Client: The target is an IS200/IS605 family transposase from the Bacteroidota/Chlorobiota group: MPYTRLVLHAVWSVKERKPLMSKFNKDALCCHIREYATGKNIHLLNINGWLDHLHALISLSTDQNVATVMNLIKGESSYWANRNLFWAEHFGWQDDYFAVSVSRSHEERVYRYIENQEKHHRRKTYLDEYYEFIDRFKFENNLSKS

The starting antibody Fv, numbered sequentially along each chain, is: VH: QVQLQESGPGLVKPSETLSLTCTVSGFPVSDDFKHWVRQAPGKGLEWLGVILKGGITFYNTPFTSRLTISVDTSKNQFSLKLSSVTAADTAVYYCARGVDNYKDHWGQGTLVTVSS VL: EIVLTQSPDFQSVTPKEKVTITCRASQSVETFLHWYQQKPDQSPKLLIKHATTLVSGIPSRFSGSGSGTDFTLTINSLEAEDAATYYCQQAYDSPVTFGQGTKLEIK

A model of the two together, with the target as the first chain:
Amino acid sequence: MPYTRLVLHAVWSVKERKPLMSKFNKDALCCHIREYATGKNIHLLNINGWLDHLHALISLSTDQNVATVMNLIKGESSYWANRNLFWAEHFGWQDDYFAVSVSRSHEERVYRYIENQEKHHRRKTYLDEYYEFIDRFKFENNLSKS
Amino acid sequence: QVQLQESGPGLVKPSETLSLTCTVSGFPVSDDFKHWVRQAPGKGLEWLGVILKGGITFYNTPFTSRLTISVDTSKNQFSLKLSSVTAADTAVYYCARGVDNYKDHWGQGTLVTVSS
Amino acid sequence: EIVLTQSPDFQSVTPKEKVTITCRASQSVETFLHWYQQKPDQSPKLLIKHATTLVSGIPSRFSGSGSGTDFTLTINSLEAEDAATYYCQQAYDSPVTFGQGTKLEIK
Repeated sequence: MPYTRLVLHAVWSVKERKPLMSKFNKDALCCHIREYATGKNIHLLNINGWLDHLHALISLSTDQNVATVMNLIKGESSYWANRNLFWAEHFGWQDDYFAVSVSRSHEERVYRYIENQEKHHRRKTYLDEYYEFIDRFKFENNLSKS
Repeated sequence: QVQLQESGPGLVKPSETLSLTCTVSGFPVSDDFKHWVRQAPGKGLEWLGVILKGGITFYNTPFTSRLTISVDTSKNQFSLKLSSVTAADTAVYYCARGVDNYKDHWGQGTLVTVSS
Repeated sequence: EIVLTQSPDFQSVTPKEKVTITCRASQSVETFLHWYQQKPDQSPKLLIKHATTLVSGIPSRFSGSGSGTDFTLTINSLEAEDAATYYCQQAYDSPVTFGQGTKLEIK
């Protein structure tokens, strides 16, 4: 049996970054995602968000990959949200997502960062947060590979 | 045409259970958020709770131990049970349906008096 | 729980005048705030959804503004039929809460 600890911090937004998620709907959706993840043996350590996006902390098993896990969570949650919650306009996720590995020494800090999303976004937009992550993790490398 | 109508006893004794039914016409009861709201005589509106399309419920904090909201899709109805009532539960009770938790259709309301 | 405080509690107004009613939330509700009108012995009636969107069938003299914590309902030229109690309601977080109400009477 392999000994692995593969933790990722995933972030994804509502389509066009529309601020559709009241705290009521966001809490209901996160509750559902936790239940869904449990049923799929996806080890969701934390999930929370803001009006326009969600953060998740996920521990991957050796037989899971980022693309499969994100497709399951985003696909089912979008379907569930439209059938079970009500929205000012059609709800859907943006196609893209952000995902980075999290070292063991940083897991607690990321966990609390996710838990405190309301506080963080009192003064900072999702775009501000997004560009900070892009800069911190150097995500510009899909240019010039030919 | 969407219509909601409350029904149930107008007088309930203290310590008993208040039971009301909302009969829905013009749409399936399963489709929208189904709310109960009450208004004590001469007072403002008080939200009691909601049952979502998938059956998930949210109750206002003072009522979490006493309140049950349920749906009967075969009768196109949803209902309210409030246990252990006191005189403080005397109010007009409204059922309502809502889009995005605003309430765009309301019943006429039914007065329930809690008295010995 | 999010407390909504309306002002004023009561106002006696002359027809054709402009009336403003305010609603202040104890924390931001973004734009998830709605306004209702309730006439005596009637059910509440939705006027404004999402802070600013006038509901179909409501007279254009009604308008809403604001976001975050401070919201205003405006009746631009009051009619006699507008004598009622007005409530704001937040739908941002559970529990859903209403303001205490503002009663308008015609002089």

Consultant: The structures and effects I describe are a model's predictions, plausible but unconfirmed by measurement.

Client: Does the mutant with heavy Asp32Ala and Phe33Gln bind less or more avidly than the start?

Consultant: More avidly, by prediction, so it becomes the running best. Heavy 32 only grazes target Phe86 either way. Heavy Gln33 keeps the old ring's contact with target Phe86 but gives up Leu85, and light Phe32 leaves target Met21. Removing a charge beside a hydrophobic ring may help, but neither edit can be credited alone.

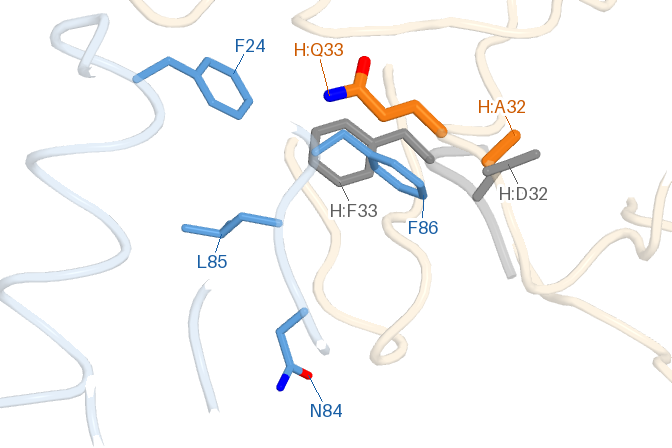
Heavy Asp32Ala and Phe33Gln near target Leu85 and Phe86, with old side chains gray, new ones orange and target residues blue. Dashes in these pictures mark polar contacts in a single prediction; only those that persist from model to model count as bonds in the text.

Client: Tell me whether heavy Val99Tyr with light Tyr92Trp leaves binding better or worse.

Consultant: Far better, as modelled, and both edits carry forward. Heavy Val99 has no stable contact in the running best, whereas tyrosine rests against target Phe86. Light Trp92 keeps the packing on target Ser22 and Lys23 and the backbone hydrogen bonds with Lys23 and Phe24, and also reaches target Trp50 and Leu51. Elsewhere, heavy Asp100 meets target Phe86, light His50 meets target Ala88, and light Phe32 regains target Met21. Larger aromatics plausibly cover more hydrophobic surface, though this pair doesn't separate their contributions.

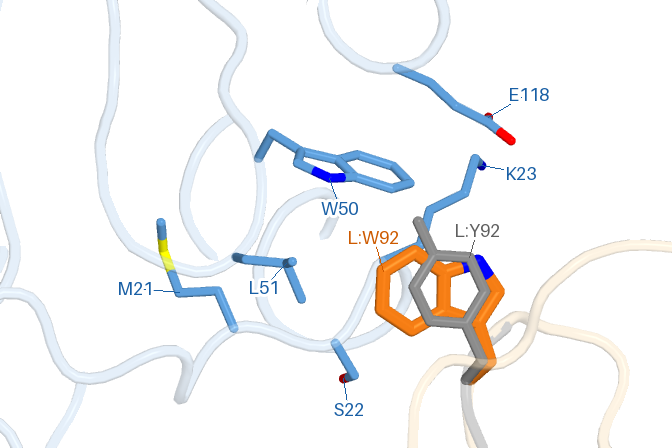
Light Tyr92Trp with target Ser22, Lys23, Trp50 and Leu51.

Client: Would heavy Ile56Leu with Phe58Met hurt the binder's grip?

Consultant: No, binding is expected to hold steady, and the running best stays. Heavy 56 leaves target Trp80 and merely brushes Ala28, while heavy Met58 keeps target Phe24 and adds Ala28. One hydrophobic contact may offset the other.

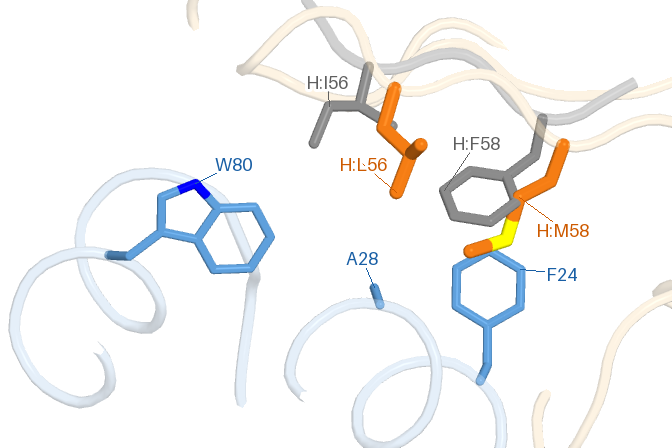
Heavy Ile56Leu and Phe58Met with target Phe24, Ala28 and Trp80.

Client: With heavy Tyr99Thr and light Trp92Tyr, does the binder become less sticky?

Consultant: Yes, far less sticky in the prediction, so neither is kept. The short threonine scarcely reaches target Phe86, where the tyrosine ring packs. Light Tyr92 retains its backbone bonds but loses target Trp50 and Leu51. Either loss of packing could be responsible.

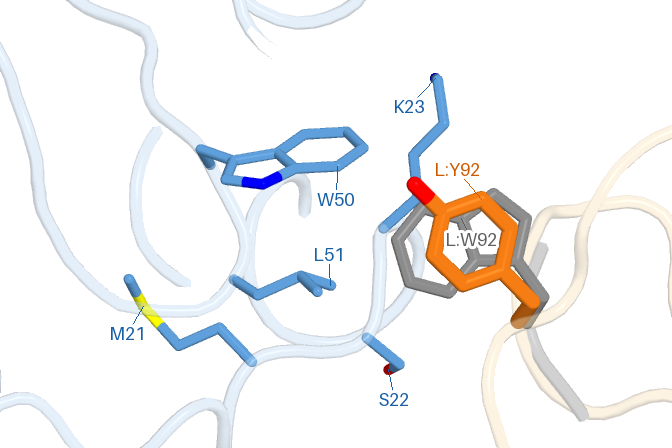
Light Trp92Tyr beside target Lys23, Trp50 and Leu51.

Client: Could heavy Lys53Ile weaken the interaction?

Consultant: Unlikely; predicted binding stays similar, and the running best stands. Lysine hydrogen-bonds to the backbone of target Asn82 and lies against Arg83, Asn84 and Phe86. Isoleucine touches only target Asn84, which suggests that lysine's extra contacts add little overall.

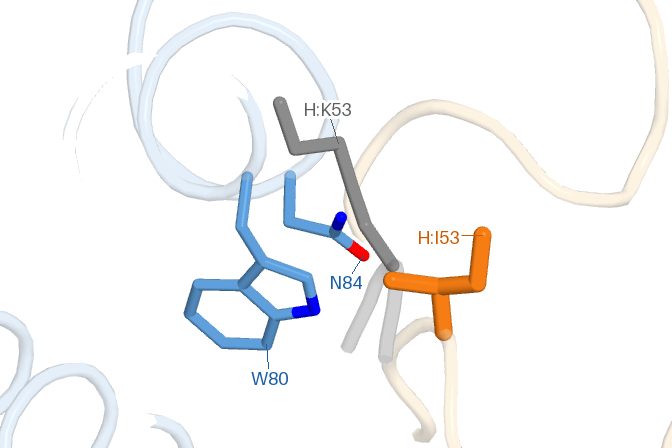
Heavy Lys53Ile near target Trp80 and Asn84, with the old binder overlaid on the new pose.

Client: Does the heavy Ala32Leu mutant bind less or more avidly than the running best?

Consultant: Much less avidly, the model predicts, so alanine stays. Leucine presses against target Phe86, which alanine only skims, but heavy Gln33 loses that ring. Heavy Lys53 also loses its bond to target Asn82, and light Phe32 its contact with target Met21. I infer that the added bulk unsettles the surrounding fit.

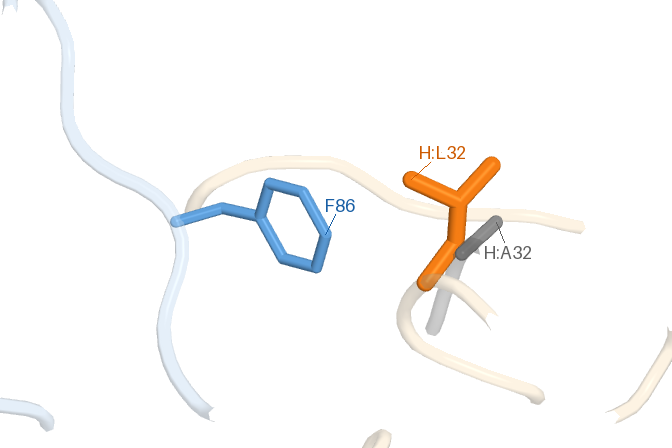
Heavy Ala32Leu beside target Phe86.

Client: Does heavy Asp100Val leave binding better or worse?

Consultant: Far worse, as computed, and the edit is dropped. Aspartate hydrogen-bonds to target Asn25 and packs against Phe86. Valine's side chain cannot make that bond and only brushes target Phe86, Trp87 and Ala88. Heavy Tyr102 gains a contact with target Phe86, apparently too little to replace a polar anchor.

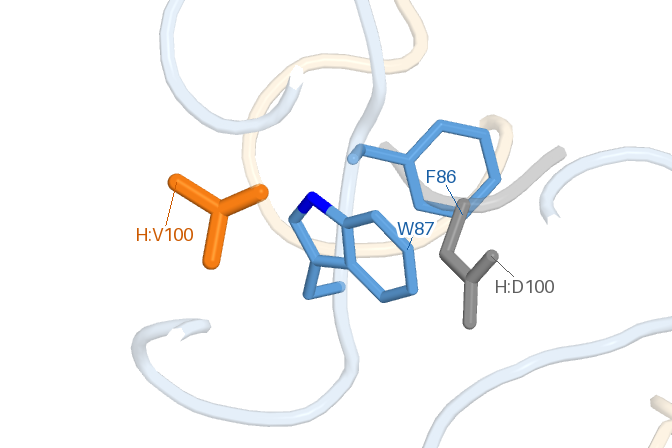
Heavy Asp100Val near target Phe86 and Trp87, with the old binder overlaid on the new pose.

Client: Would heavy Lys53Gln with light Ser94Thr hurt the grip?

Consultant: No, modelled binding holds steady, so the running best is unchanged. The pose shifts, with heavy Gln53 exchanging lysine's contacts for packing on target Trp80 and hydrogen bonds to Asn84. Light 94 touches target Phe24 either way. Target Arg83 gains a salt bridge with heavy Asp31 and a backbone bond with heavy Ala32, and heavy Val50 reaches target Phe24. Meanwhile heavy Gln33, light Glu30 and light His50 lose target Phe86, Leu51 and Ala88, respectively. Gains and losses seem to cancel.

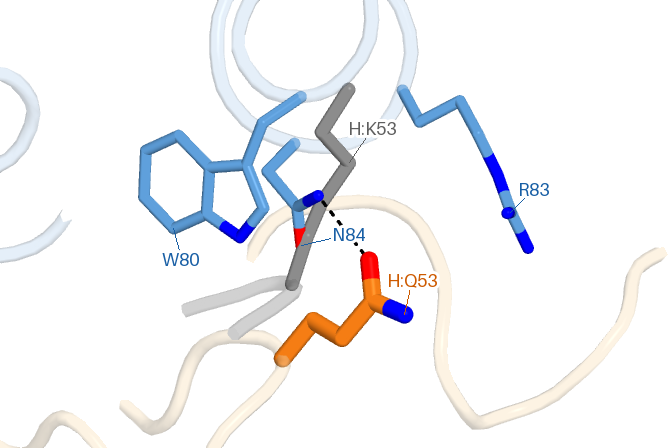
Heavy Lys53Gln near target Trp80, Arg83 and Asn84, with the old binder overlaid on the new pose.

Client: With heavy Asn101Gln, does the binder become less sticky?

Consultant: Yes, it is predicted to be less sticky, so asparagine stays. Both amides sit against target Phe24, and the contacts don't explain the difference.

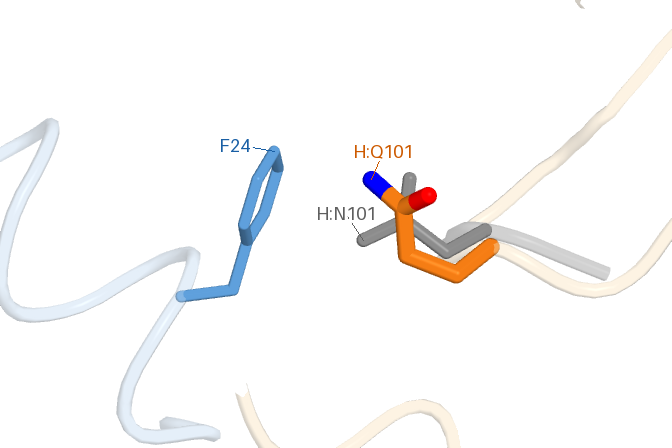
Heavy Asn101Gln beside target Phe24.

Client: Could heavy Tyr99Leu with light Asp93Phe weaken the interaction?

Consultant: Yes, a large weakening is expected, and neither carries forward. Heavy Leu99 still meets target Phe86, but without an aromatic face. Light Phe93 still lies against target Lys23, but forfeits the salt bridge to it, while removing a like charge near target Asp27. The bond from heavy Lys53 to target Asn82 also goes. The missing ring, the missing charge or both may matter.

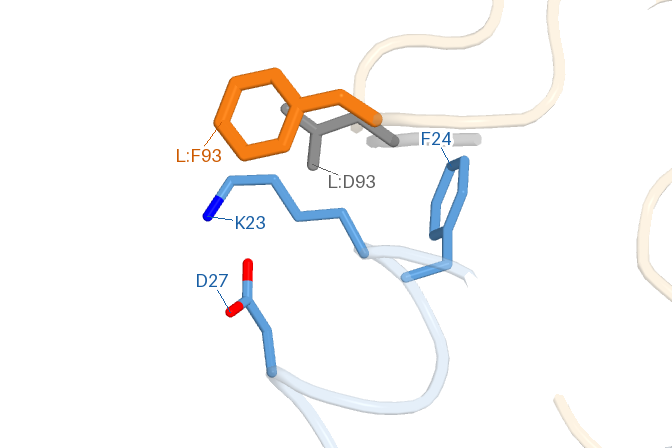
Light Asp93Phe with target Lys23, Phe24 and Asp27.

Client: Does the mutant with heavy Asn101Tyr and light Asp93Glu bind less or more avidly?

Consultant: About equally avidly, by prediction, so the running best remains. Heavy Tyr101 keeps target Phe24, which light Val96 now also touches. Light Glu93 stays against target Lys23 but loses the salt bridge, and heavy Lys53 loses its bond to target Asn82. The bridge may be dispensable, or the new packing may compensate. Size alone evidently doesn't explain glutamine's result at heavy 101.

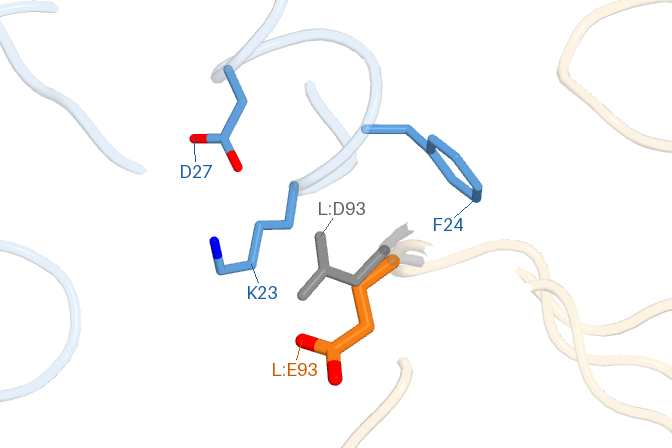
Light Asp93Glu with target Lys23, Phe24 and Asp27.

Client: Tell me whether heavy Gly54Leu with light Asp93Phe leaves binding better or worse.

Consultant: Far worse in the model, so both are set aside. Heavy Gly54's backbone hydrogen bond to target Asn84 gives way to simple packing, perhaps because leucine prevents as close an approach. Light Phe93 again lacks the bridge to target Lys23, and heavy Asp100 comes off target Phe86. Both mutants containing light Phe93 fare badly, but neither isolates it.

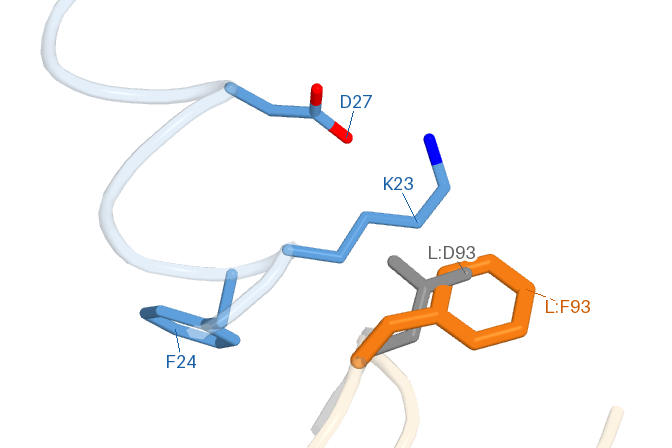
Light Asp93Phe beside target Lys23, Phe24 and Asp27.

Client: Would heavy Phe58Tyr hurt the grip?

Consultant: No, it is predicted to improve it, and this becomes the running best. Both rings rest on target Phe24. The added hydroxyl shows no new bond to the target, so the contacts leave the gain unexplained.

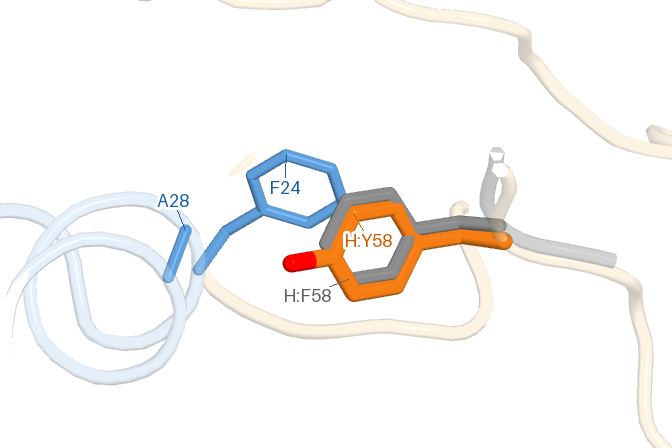
Heavy Phe58Tyr with target Phe24 and Ala28.

Client: With light Trp92Tyr alone, does the binder become less sticky?

Consultant: No, it is computed to be about equally sticky, and tryptophan stays. Tyrosine loses target Trp50 and Leu51 but preserves the packing on Ser22 and Lys23 and both backbone bonds. This suggests that heavy 99 drives the large swings when the two positions change together, although heavy 58 now differs too.

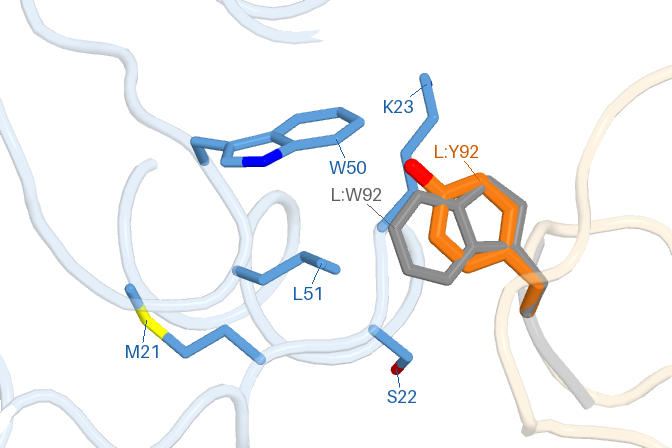
Light Trp92Tyr with target Ser22, Lys23, Trp50 and Leu51.

Client: Which design is best overall?

Consultant: The one carrying heavy Asp32Ala, Phe33Gln, Phe58Tyr and Val99Tyr with light Tyr92Trp, predicted to bind far better than the start: VH: QVQLQESGPGLVKPSETLSLTCTVSGFPVSDAQKHWVRQAPGKGLEWLGVILKGGITYYNTPFTSRLTISVDTSKNQFSLKLSSVTAADTAVYYCARGYDNYKDHWGQGTLVTVSS VL: EIVLTQSPDFQSVTPKEKVTITCRASQSVETFLHWYQQKPDQSPKLLIKHATTLVSGIPSRFSGSGSGTDFTLTINSLEAEDAATYYCQQAWDSPVTFGQGTKLEIK

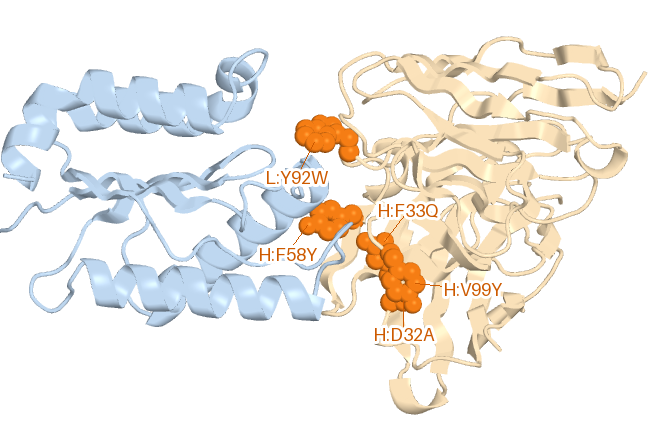
The final complex, with the target pale blue, the binder pale orange and side chains that differ from the start as orange spheres.

Client: What does this target want from a binder?

Consultant: The predictions favor covering two target rings, Phe86 in a loop and Phe24 in a helix. Around the first, they favor aromatic tyrosine at heavy 99, small alanine at heavy 32 paired with Gln33, and aspartate at heavy 100, which also bonds to target Asn25. Against the second, they favor tyrosine at heavy 58 and asparagine over glutamine at heavy 101. Light 92 can be tryptophan or tyrosine, its backbone bonding to target Lys23 and Phe24, and heavy 53 tolerates varied chemistry.

They argue against leucine at heavy 32 and valine at heavy 100. Less certainly, since the evidence comes from paired edits, they disfavor losing the ring at heavy 99, adding bulk at heavy Gly54, and replacing the acid at light 93, beside target Lys23, with phenylalanine.